# Side-chain swaps in a minibinder against a Eubacterium ADP ribosyltransferase domain

The surface this binder covers centers on a target helix with exposed glutamates and extends onto neighboring loops and strands, where acidic and basic side chains mingle. It belongs to an ADP ribosyltransferase domain-containing protein from Eubacterium.

Target sequence: MFKEGKGADEVKKIVEGGLNKAFVNELLEILKQKRITLDEFNNLRLRDVAELTDSEKEILKFIRNSVPMPNENTLMQKVITVEDIEKYLNGTYTQVGGCVTRAIDVENLKTYDDLYKGLRLDYPESVFNPTEDDVMGMIRFTTEDFKKITIPYRTEMGGNASGETPFTGNGFTKATNGNIIPEFQCSKYIDIKDGAQLIELRKDGTEKLRAIYDKDTKKFVEIKR

The helical, 86-residue starting binder: MREEAFERAREAFLAYMAGEGISPKRARRIYDSLKFLYEKFHGQEDFEEAFRRLTPRGREIYRLFDRLVNGDYSEETFRRLLAFYR

Predicted structure:
Amino acid sequence: MFKEGKGADEVKKIVEGGLNKAFVNELLEILKQKRITLDEFNNLRLRDVAELTDSEKEILKFIRNSVPMPNENTLMQKVITVEDIEKYLNGTYTQVGGCVTRAIDVENLKTYDDLYKGLRLDYPESVFNPTEDDVMGMIRFTTEDFKKITIPYRTEMGGNASGETPFTGNGFTKATNGNIIPEFQCSKYIDIKDGAQLIELRKDGTEKLRAIYDKDTKKFVEIKR
Amino acid sequence: MREEAFERAREAFLAYMAGEGISPKRARRIYDSLKFLYEKFHGQEDFEEAFRRLTPRGREIYRLFDRLVNGDYSEETFRRLLAFYR
């Protein structure tokens, strides 16, 4: 008789927490290899790094180091402000920088509020303002600069990144709605490939494709209505 | 002075947008977006090269905002600038 109850329950808990099914399978395989339960992993990733023992840090380091890294074909997603949509449309911005995710890791985050909370865009100095903004922008893209996309880690976790709360420095978001999302960062700015999509996301989750990146002109070309 | 021209342009365009029913907060954000584009390119040593790198949308916005800063408070200028944000 096939025993699937325990594994199925863990997948369900992770999916209900908003984590994409593809990474869920990767995470569960890592947890099985390390003989760590999902509850133990959540306990580790949600605590302040200062509260972790050296042994607990090594476990968390192993899990984060097992997260699949992007390659030249990995669809990435960058969330941008409504003001940045205009900067891409008018040509003042042509590259991507800062924090990004694999698109598959956030595909279950459908609405403005899902992304706002899931990616911790609610930090004190955030340029995102859900009370004033009716829309958010997204760029879905691939890049030949994929090696410039890494997971940022605090010094205590073996890296050299720093940041204010909500930056965890352990490789995963500490989302207010319980989402488990691998956090990536671009080293400076990166070029994007032909066909990248500039998307306007409304609060109800409706997406409007605004422009497509054209490698020949190195600009987003507006979609005519 | 440039700063005085910006302030007069700001006041005129905000008044126009208020007449169009646009909230004060949204109107300020629209103006700030237009000024950001303008200031990024105006007076740059490599302006002509940088201007060519803008999209057609970006070039038209720059030209219209330049008219506004130089005192063109016509409804046509305001309408065309606002159209990019509707």

Every structure and every effect on binding described here is computed rather than measured. Each variant makes one swap in the template, meaning the best binder so far, and is compared with it.

## Leu54His

The binder's loop residue Leu54 hydrogen-bonds through its backbone to target Lys219. How does Leu54His compare with the template?

It probably underperforms by a wide margin, and no reliable bound arrangement emerges. Histidine offers the same backbone, so that bond does not explain the loss. Leucine's side chain may help hold the loop in shape.

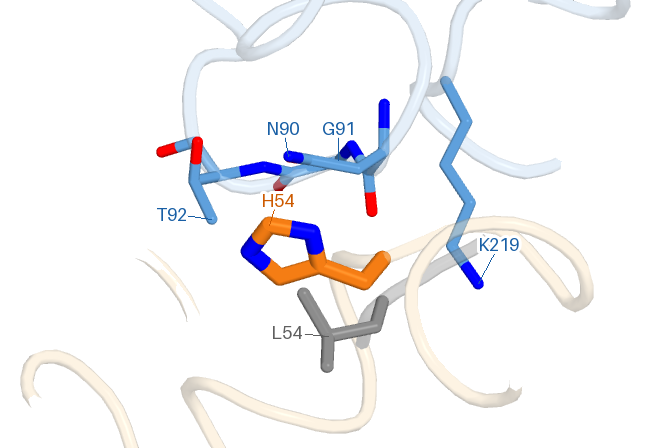
Leu54His is overlaid on the template's pose, with the old side chain gray, the new one orange, and target Asn90, Gly91, Thr92 and Lys219 blue. These views use one predicted model apiece and draw its polar contacts as dashes; only those that persist from model to model count as bonds in the text.

## Lys40Leu

Lys40, in the binder's second helix, rests against target Thr92. Would the Lys40Leu variant outcompete the template?

No, it is predicted to lose badly, and its placement on the target becomes uncertain. Lysine can lend its carbon chain to a contact while keeping its charged tip in water. A shorter, branched, wholly nonpolar leucine may suit this spot less well.

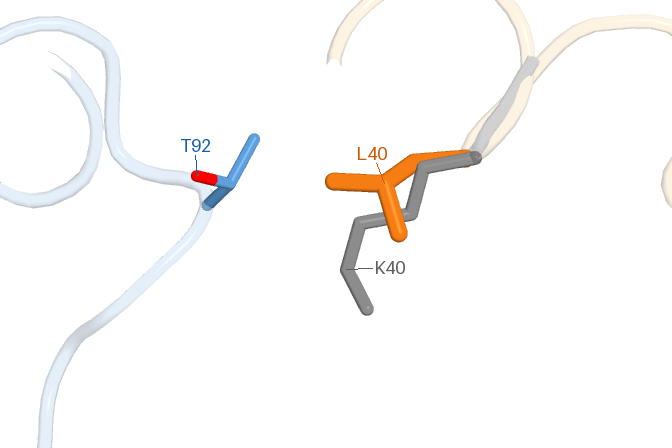
Lys40Leu is shown on the template's pose beside target Thr92.

## Arg29Glu

Also in the second helix, binder Arg29 lies against target Glu83 and forms salt bridges with it and Asp133. If Arg29Glu is introduced, is binding predicted to drop?

Yes, it is predicted to drop steeply, leaving no trustworthy model of the complex. Reversing the charge likely replaces attraction to these acidic residues with repulsion.

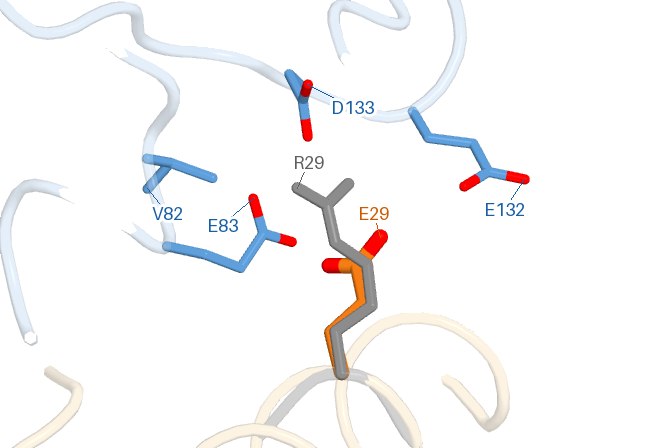
Arg29Glu is superimposed on the template's pose near target Glu83, Glu132 and Asp133.

## Arg57Ala

From the binder's fourth helix, Arg57 forms salt bridges with target Glu86 and Glu222 and presses against Leu89 and Glu222. It also sits near the target's like-charged Arg210. Does Arg57Ala improve affinity?

No, predicted affinity falls sharply, and the binder finds no well-defined position. Alanine can neither pair with the glutamates nor fill arginine's space, which probably outweighs any relief from repulsion.

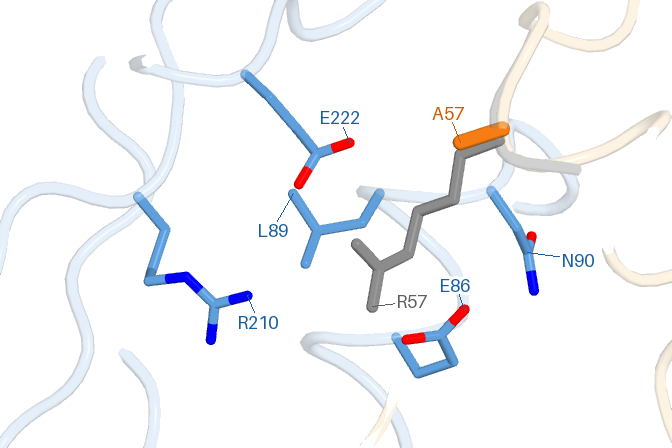
Arg57Ala appears on the template's pose among target Glu86, Leu89, Arg210 and Glu222.

## Phe36Arg

Phe36, in the binder's second helix, leans on target Lys87. Is it true or false that Phe36Arg would favor binding?

False; it is expected to disfavor binding strongly. The modelled complex is too uncertain to reveal new contacts. A flat ring can lie along lysine's carbon chain, whereas arginine may bring two positive charges uncomfortably close.

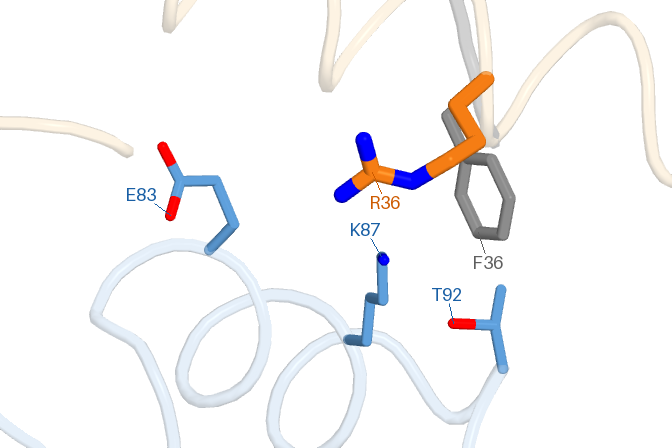
Phe36Arg is laid onto the template's pose near target Glu83, Lys87 and Thr92.

## Arg53Leu

In the binder's third helix, the backbone of Arg53 hydrogen-bonds to target Lys219. Would Arg53Leu bind better or worse than the template?

Worse, according to the prediction, which cannot place it with confidence. A backbone contact leaves this unexplained, though leucine might disturb the end of the helix.

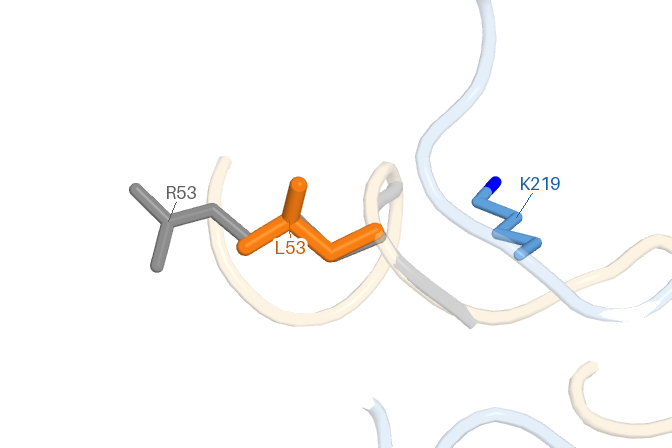
Arg53Leu is shown on the template's pose next to target Lys219.

## Ile61Tyr

Ile61, in the binder's fourth helix, only grazes target Glu86. How does Ile61Tyr affect the binder?

The variant probably underperforms the template, and how it would dock is unclear. Tyrosine offers a hydrogen-bonding group, but its large, rigid ring may not fit the available space.

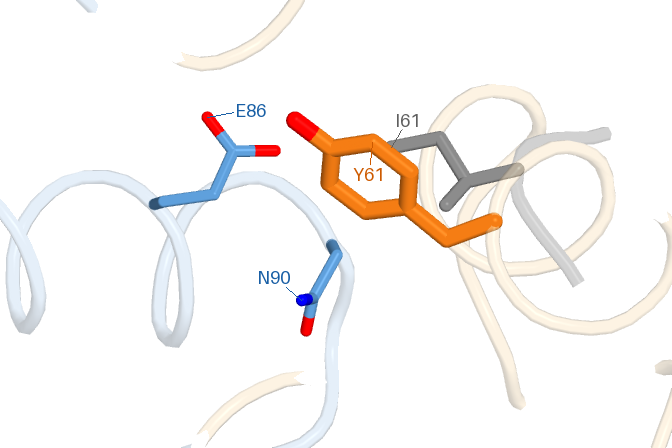
Ile61Tyr is shown with target Glu86 and Asn90.

## Tyr85Phe

Tyr85, in the binder's fifth helix, sits against target Glu86. Would Tyr85Phe beat the template in a competition for the target?

No, it would plausibly lose by a long way, with no convincing complex predicted. The swap removes only a hydroxyl, and the template shows no hydrogen bond from it to the target, so the contacts do not account for so large an effect. A polar tip may simply be preferable beside a carboxylate.

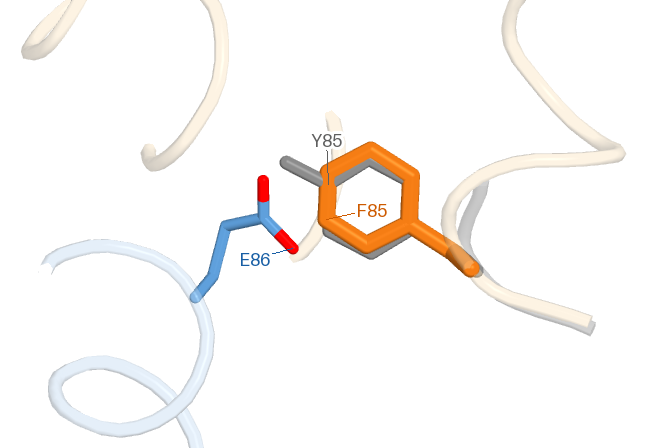
Tyr85Phe is overlaid on the template's pose beside target Glu86.

## Arg29Ile

Binder Arg29 pairs with target Glu83 and Asp133. Suppose Arg29Ile puts an uncharged side chain there. Is binding expected to weaken?

Yes, it is expected to weaken greatly, and the binder's orientation is left in doubt. Isoleucine adds no negative charge, so the loss of arginine's reach and salt bridges may be damaging even without repulsion.

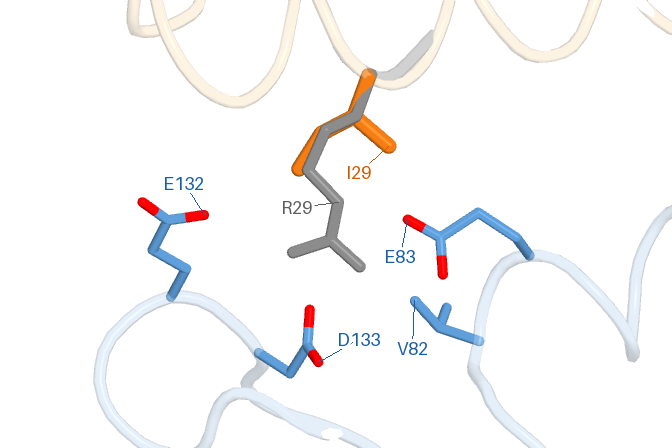
Arg29Ile appears on the template's pose near target Val82, Glu83 and Asp133.

## Ser33Val

Ser33, in the binder's second helix, makes only glancing contact with target Glu86. Can you tell whether Ser33Val raises affinity?

Computed affinity drops a great deal, and no dependable binding geometry remains. Such a faint contact says little about why. Valine's branched, nonpolar side chain might crowd a place where the binder passes close to acidic residues.

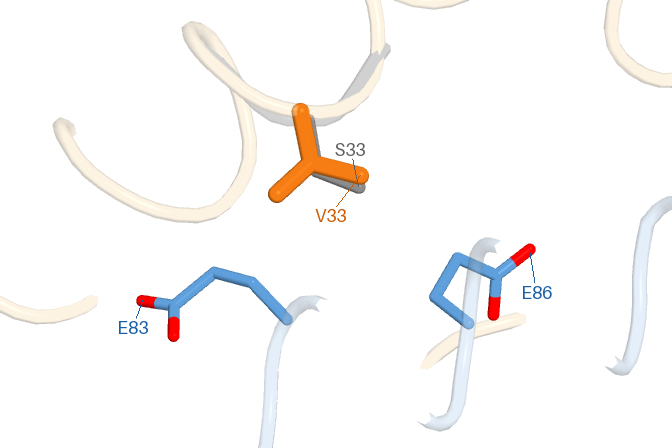
Ser33Val is superimposed on the template's pose by target Glu83 and Glu86.

## Lys25Arg

Early in the binder's second helix, Lys25 touches target Glu132 and forms a salt bridge with it. True or false: would Lys25Arg favor binding?

True, predicted binding improves, and this variant becomes the template. Arg25 keeps the Glu132 contacts and adds a salt bridge to target Asp133, a hydrogen bond to the backbone of Val127 and packing against Asn129. Its broad guanidinium group can serve several partners at once, which likely suits this acidic loop.

Elsewhere, binder Arg26 gains a salt bridge to target Glu83, while binder Phe36 and Leu37 settle against target Tyr93 and Thr92, respectively. Binder Arg29 gives up its bridge to Asp133.

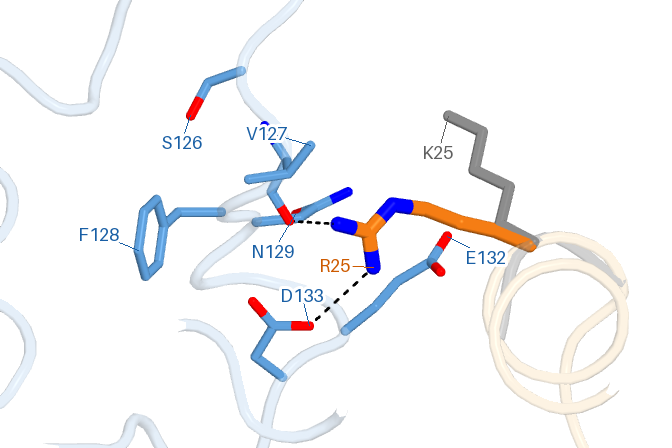
Lys25Arg is shown with the old binder laid onto the new pose, near target Val127, Asn129, Glu132 and Asp133.

## Arg53Leu alongside Arg25

Binder Arg53 still reaches target Lys219 through a backbone hydrogen bond. With Arg25 in place, would Arg53Leu bind better or worse than the template?

Far worse is the prediction, again without a credible docked structure. Losing on both templates suggests that arginine's side chain matters in a way the contacts miss, perhaps through local structure or overall charge.

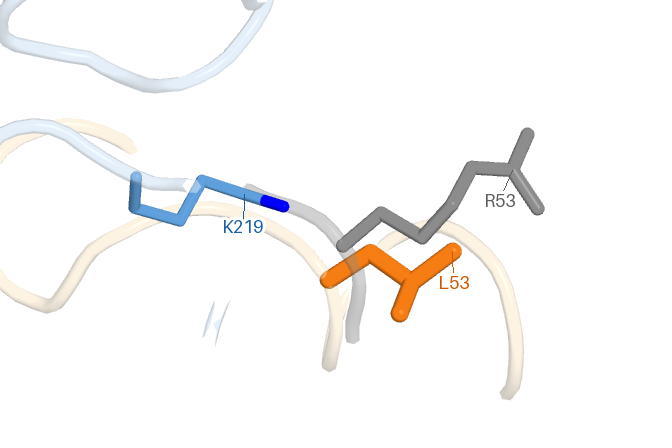
Arg53Leu is shown with target Lys219.

## Thr55Val

The binder's loop residue Thr55 hydrogen-bonds to the backbones of target Leu89 and Asn90. It also shares a backbone-to-backbone bond with Asn90 and nestles against that residue and target Lys219. How does Thr55Val fare?

It probably falls far short of the template, and its bound position cannot be pinned down. Valine is nearly the same shape but has a methyl in place of the hydroxyl, which points to threonine's side-chain hydrogen bonds as an anchor.

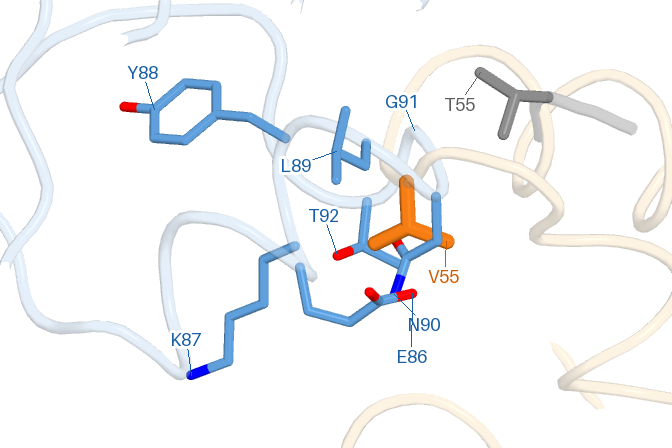
Thr55Val is laid onto the template's pose near target Leu89, Asn90 and Gly91.

## Arg29Tyr

In this template, binder Arg29 lies along target Glu83 and forms a salt bridge with it. Would Arg29Tyr outcompete the template?

No, it is predicted to lose. Tyr29 still touches Glu83 but cannot pair with its charge, and binder Arg26 loses its own bridge to that glutamate. As with glutamate and isoleucine here, the missing positive charge is a likely cause.

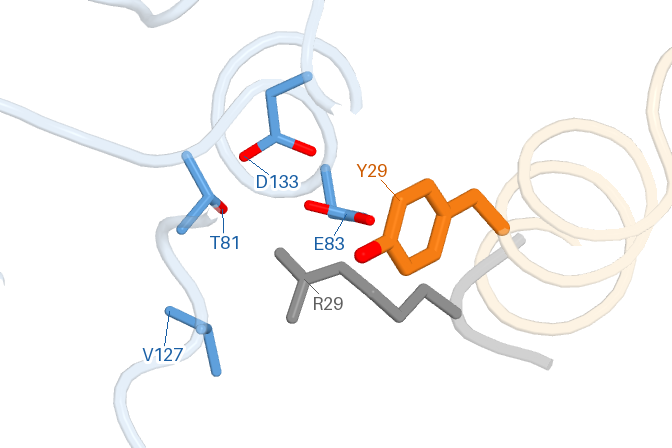
Arg29Tyr is shown among target Thr81, Glu83, Val127 and Asp133.

## Ile61Gln

Binder Ile61 now rests against target Glu86. Assuming Ile61Gln is introduced, is binding predicted to drop?

No, it is predicted to rise, and the swap joins Lys25Arg in the template. Gln61 hydrogen-bonds to target Glu86 and Asn90 and fits against the latter. Binder Tyr85 gains contact with target Glu83, while binder Phe36 loses its packing against target Lys87. A slim, flexible amide seems to satisfy these polar neighbors in a way that neither nonpolar isoleucine nor bulky tyrosine does.

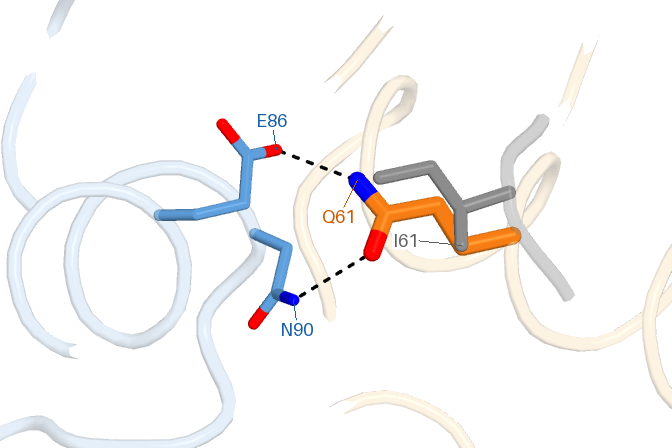
Ile61Gln is shown beside target Glu86 and Asn90.

## Arg26Tyr

Arg26, in the binder's second helix, forms a salt bridge with target Glu83. Does Arg26Tyr improve affinity?

No, modelled affinity drops sharply. Tyr26 merely brushes target Val82. Binder Phe36 regains target Lys87, but binder Ser23 loses a hydrogen bond to target Glu132, and binder Leu54 and Tyr85 lose their packing against target Gly91 and Glu83. Removing the charge pair may loosen the interface well beyond the swap.

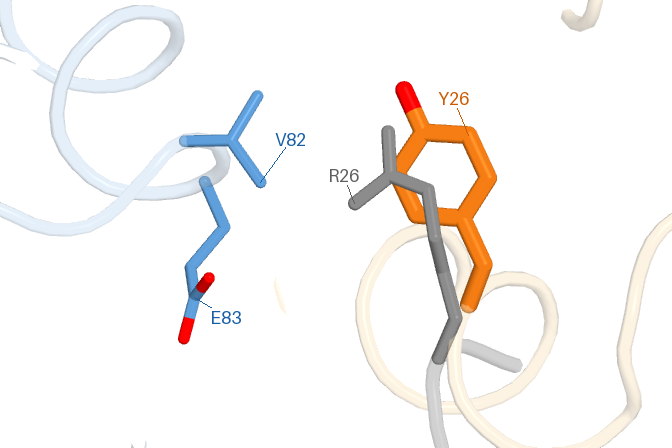
Arg26Tyr is shown with target Val82 and Glu83.

## Leu37Ile

In the current template, Leu37 of the binder's second helix scarcely reaches target Asn90 and Thr92. Is it true or false that Leu37Ile would favor binding?

False; it is predicted to disfavor binding. Ile37 does sit more snugly against both residues, and binder Ser33, Phe36 and Phe41 gain contact with target Glu83, Lys87 and Thr92, respectively. However, binder Arg52 loses its backbone hydrogen bond to target Lys219, and binder Leu54 its packing against target Gly91. Closer contact along the second helix may come at the expense of the third helix and its adjoining loop.

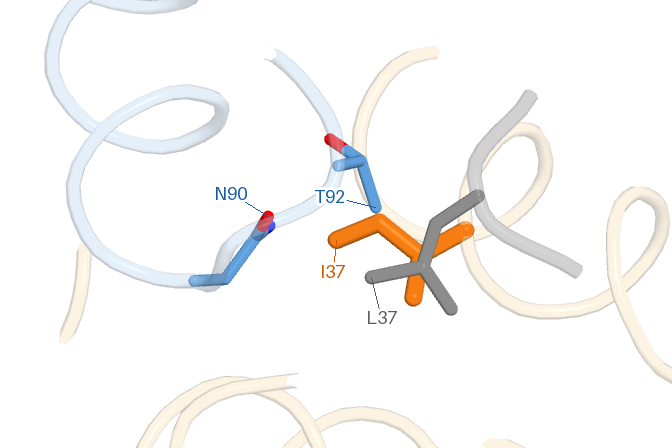
Leu37Ile is shown next to target Asn90 and Thr92.

## Lys25Arg with Ile61Gln

The best design overall carries Lys25Arg and Ile61Gln. It is predicted to bind far better than the starting binder, and its interface is modelled with confidence.

Its sequence: MREEAFERAREAFLAYMAGEGISPRRARRIYDSLKFLYEKFHGQEDFEEAFRRLTPRGREQYRLFDRLVNGDYSEETFRRLLAFYR

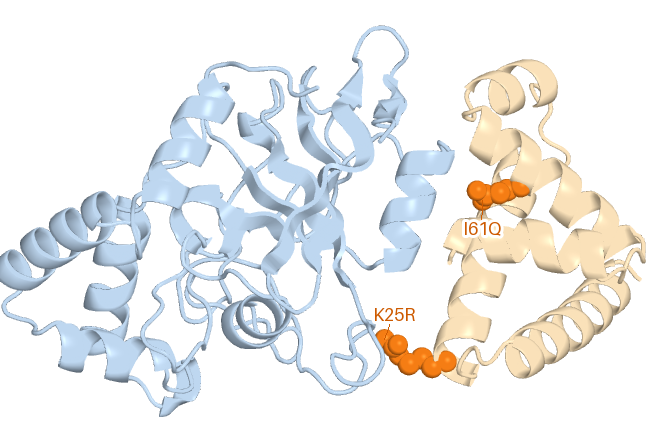
The final complex has the target in pale blue and the binder in pale orange, with the Lys25Arg and Ile61Gln side chains as orange spheres.

Against this target, the predictions favor positive side chains facing the acidic patches. Binder position 25 does better with arginine than lysine beside target Glu132 and Asp133. Arginines at binder positions 26 and 29 pair with target Glu83, and one at 57 spans target Glu86 and Glu222.

Around target Asn90, they favor compact or flexible hydrogen-bonding groups: threonine at binder position 55 for the target's backbone, and glutamine at 61 for Glu86 and Asn90. They also favor keeping binder Ser33, Phe36, Leu37, Lys40, Arg53, Leu54 and Tyr85, although each is compared with only one alternative and the reasons are less certain.

The predictions argue against neutralizing or reversing the interface arginines, removing the hydroxyls at binder positions 33, 55 and 85, and placing tyrosine at 26, 29 or 61. Extra packing alone is a poor guide on this surface, where both predicted gains come with added hydrogen bonds or salt bridges.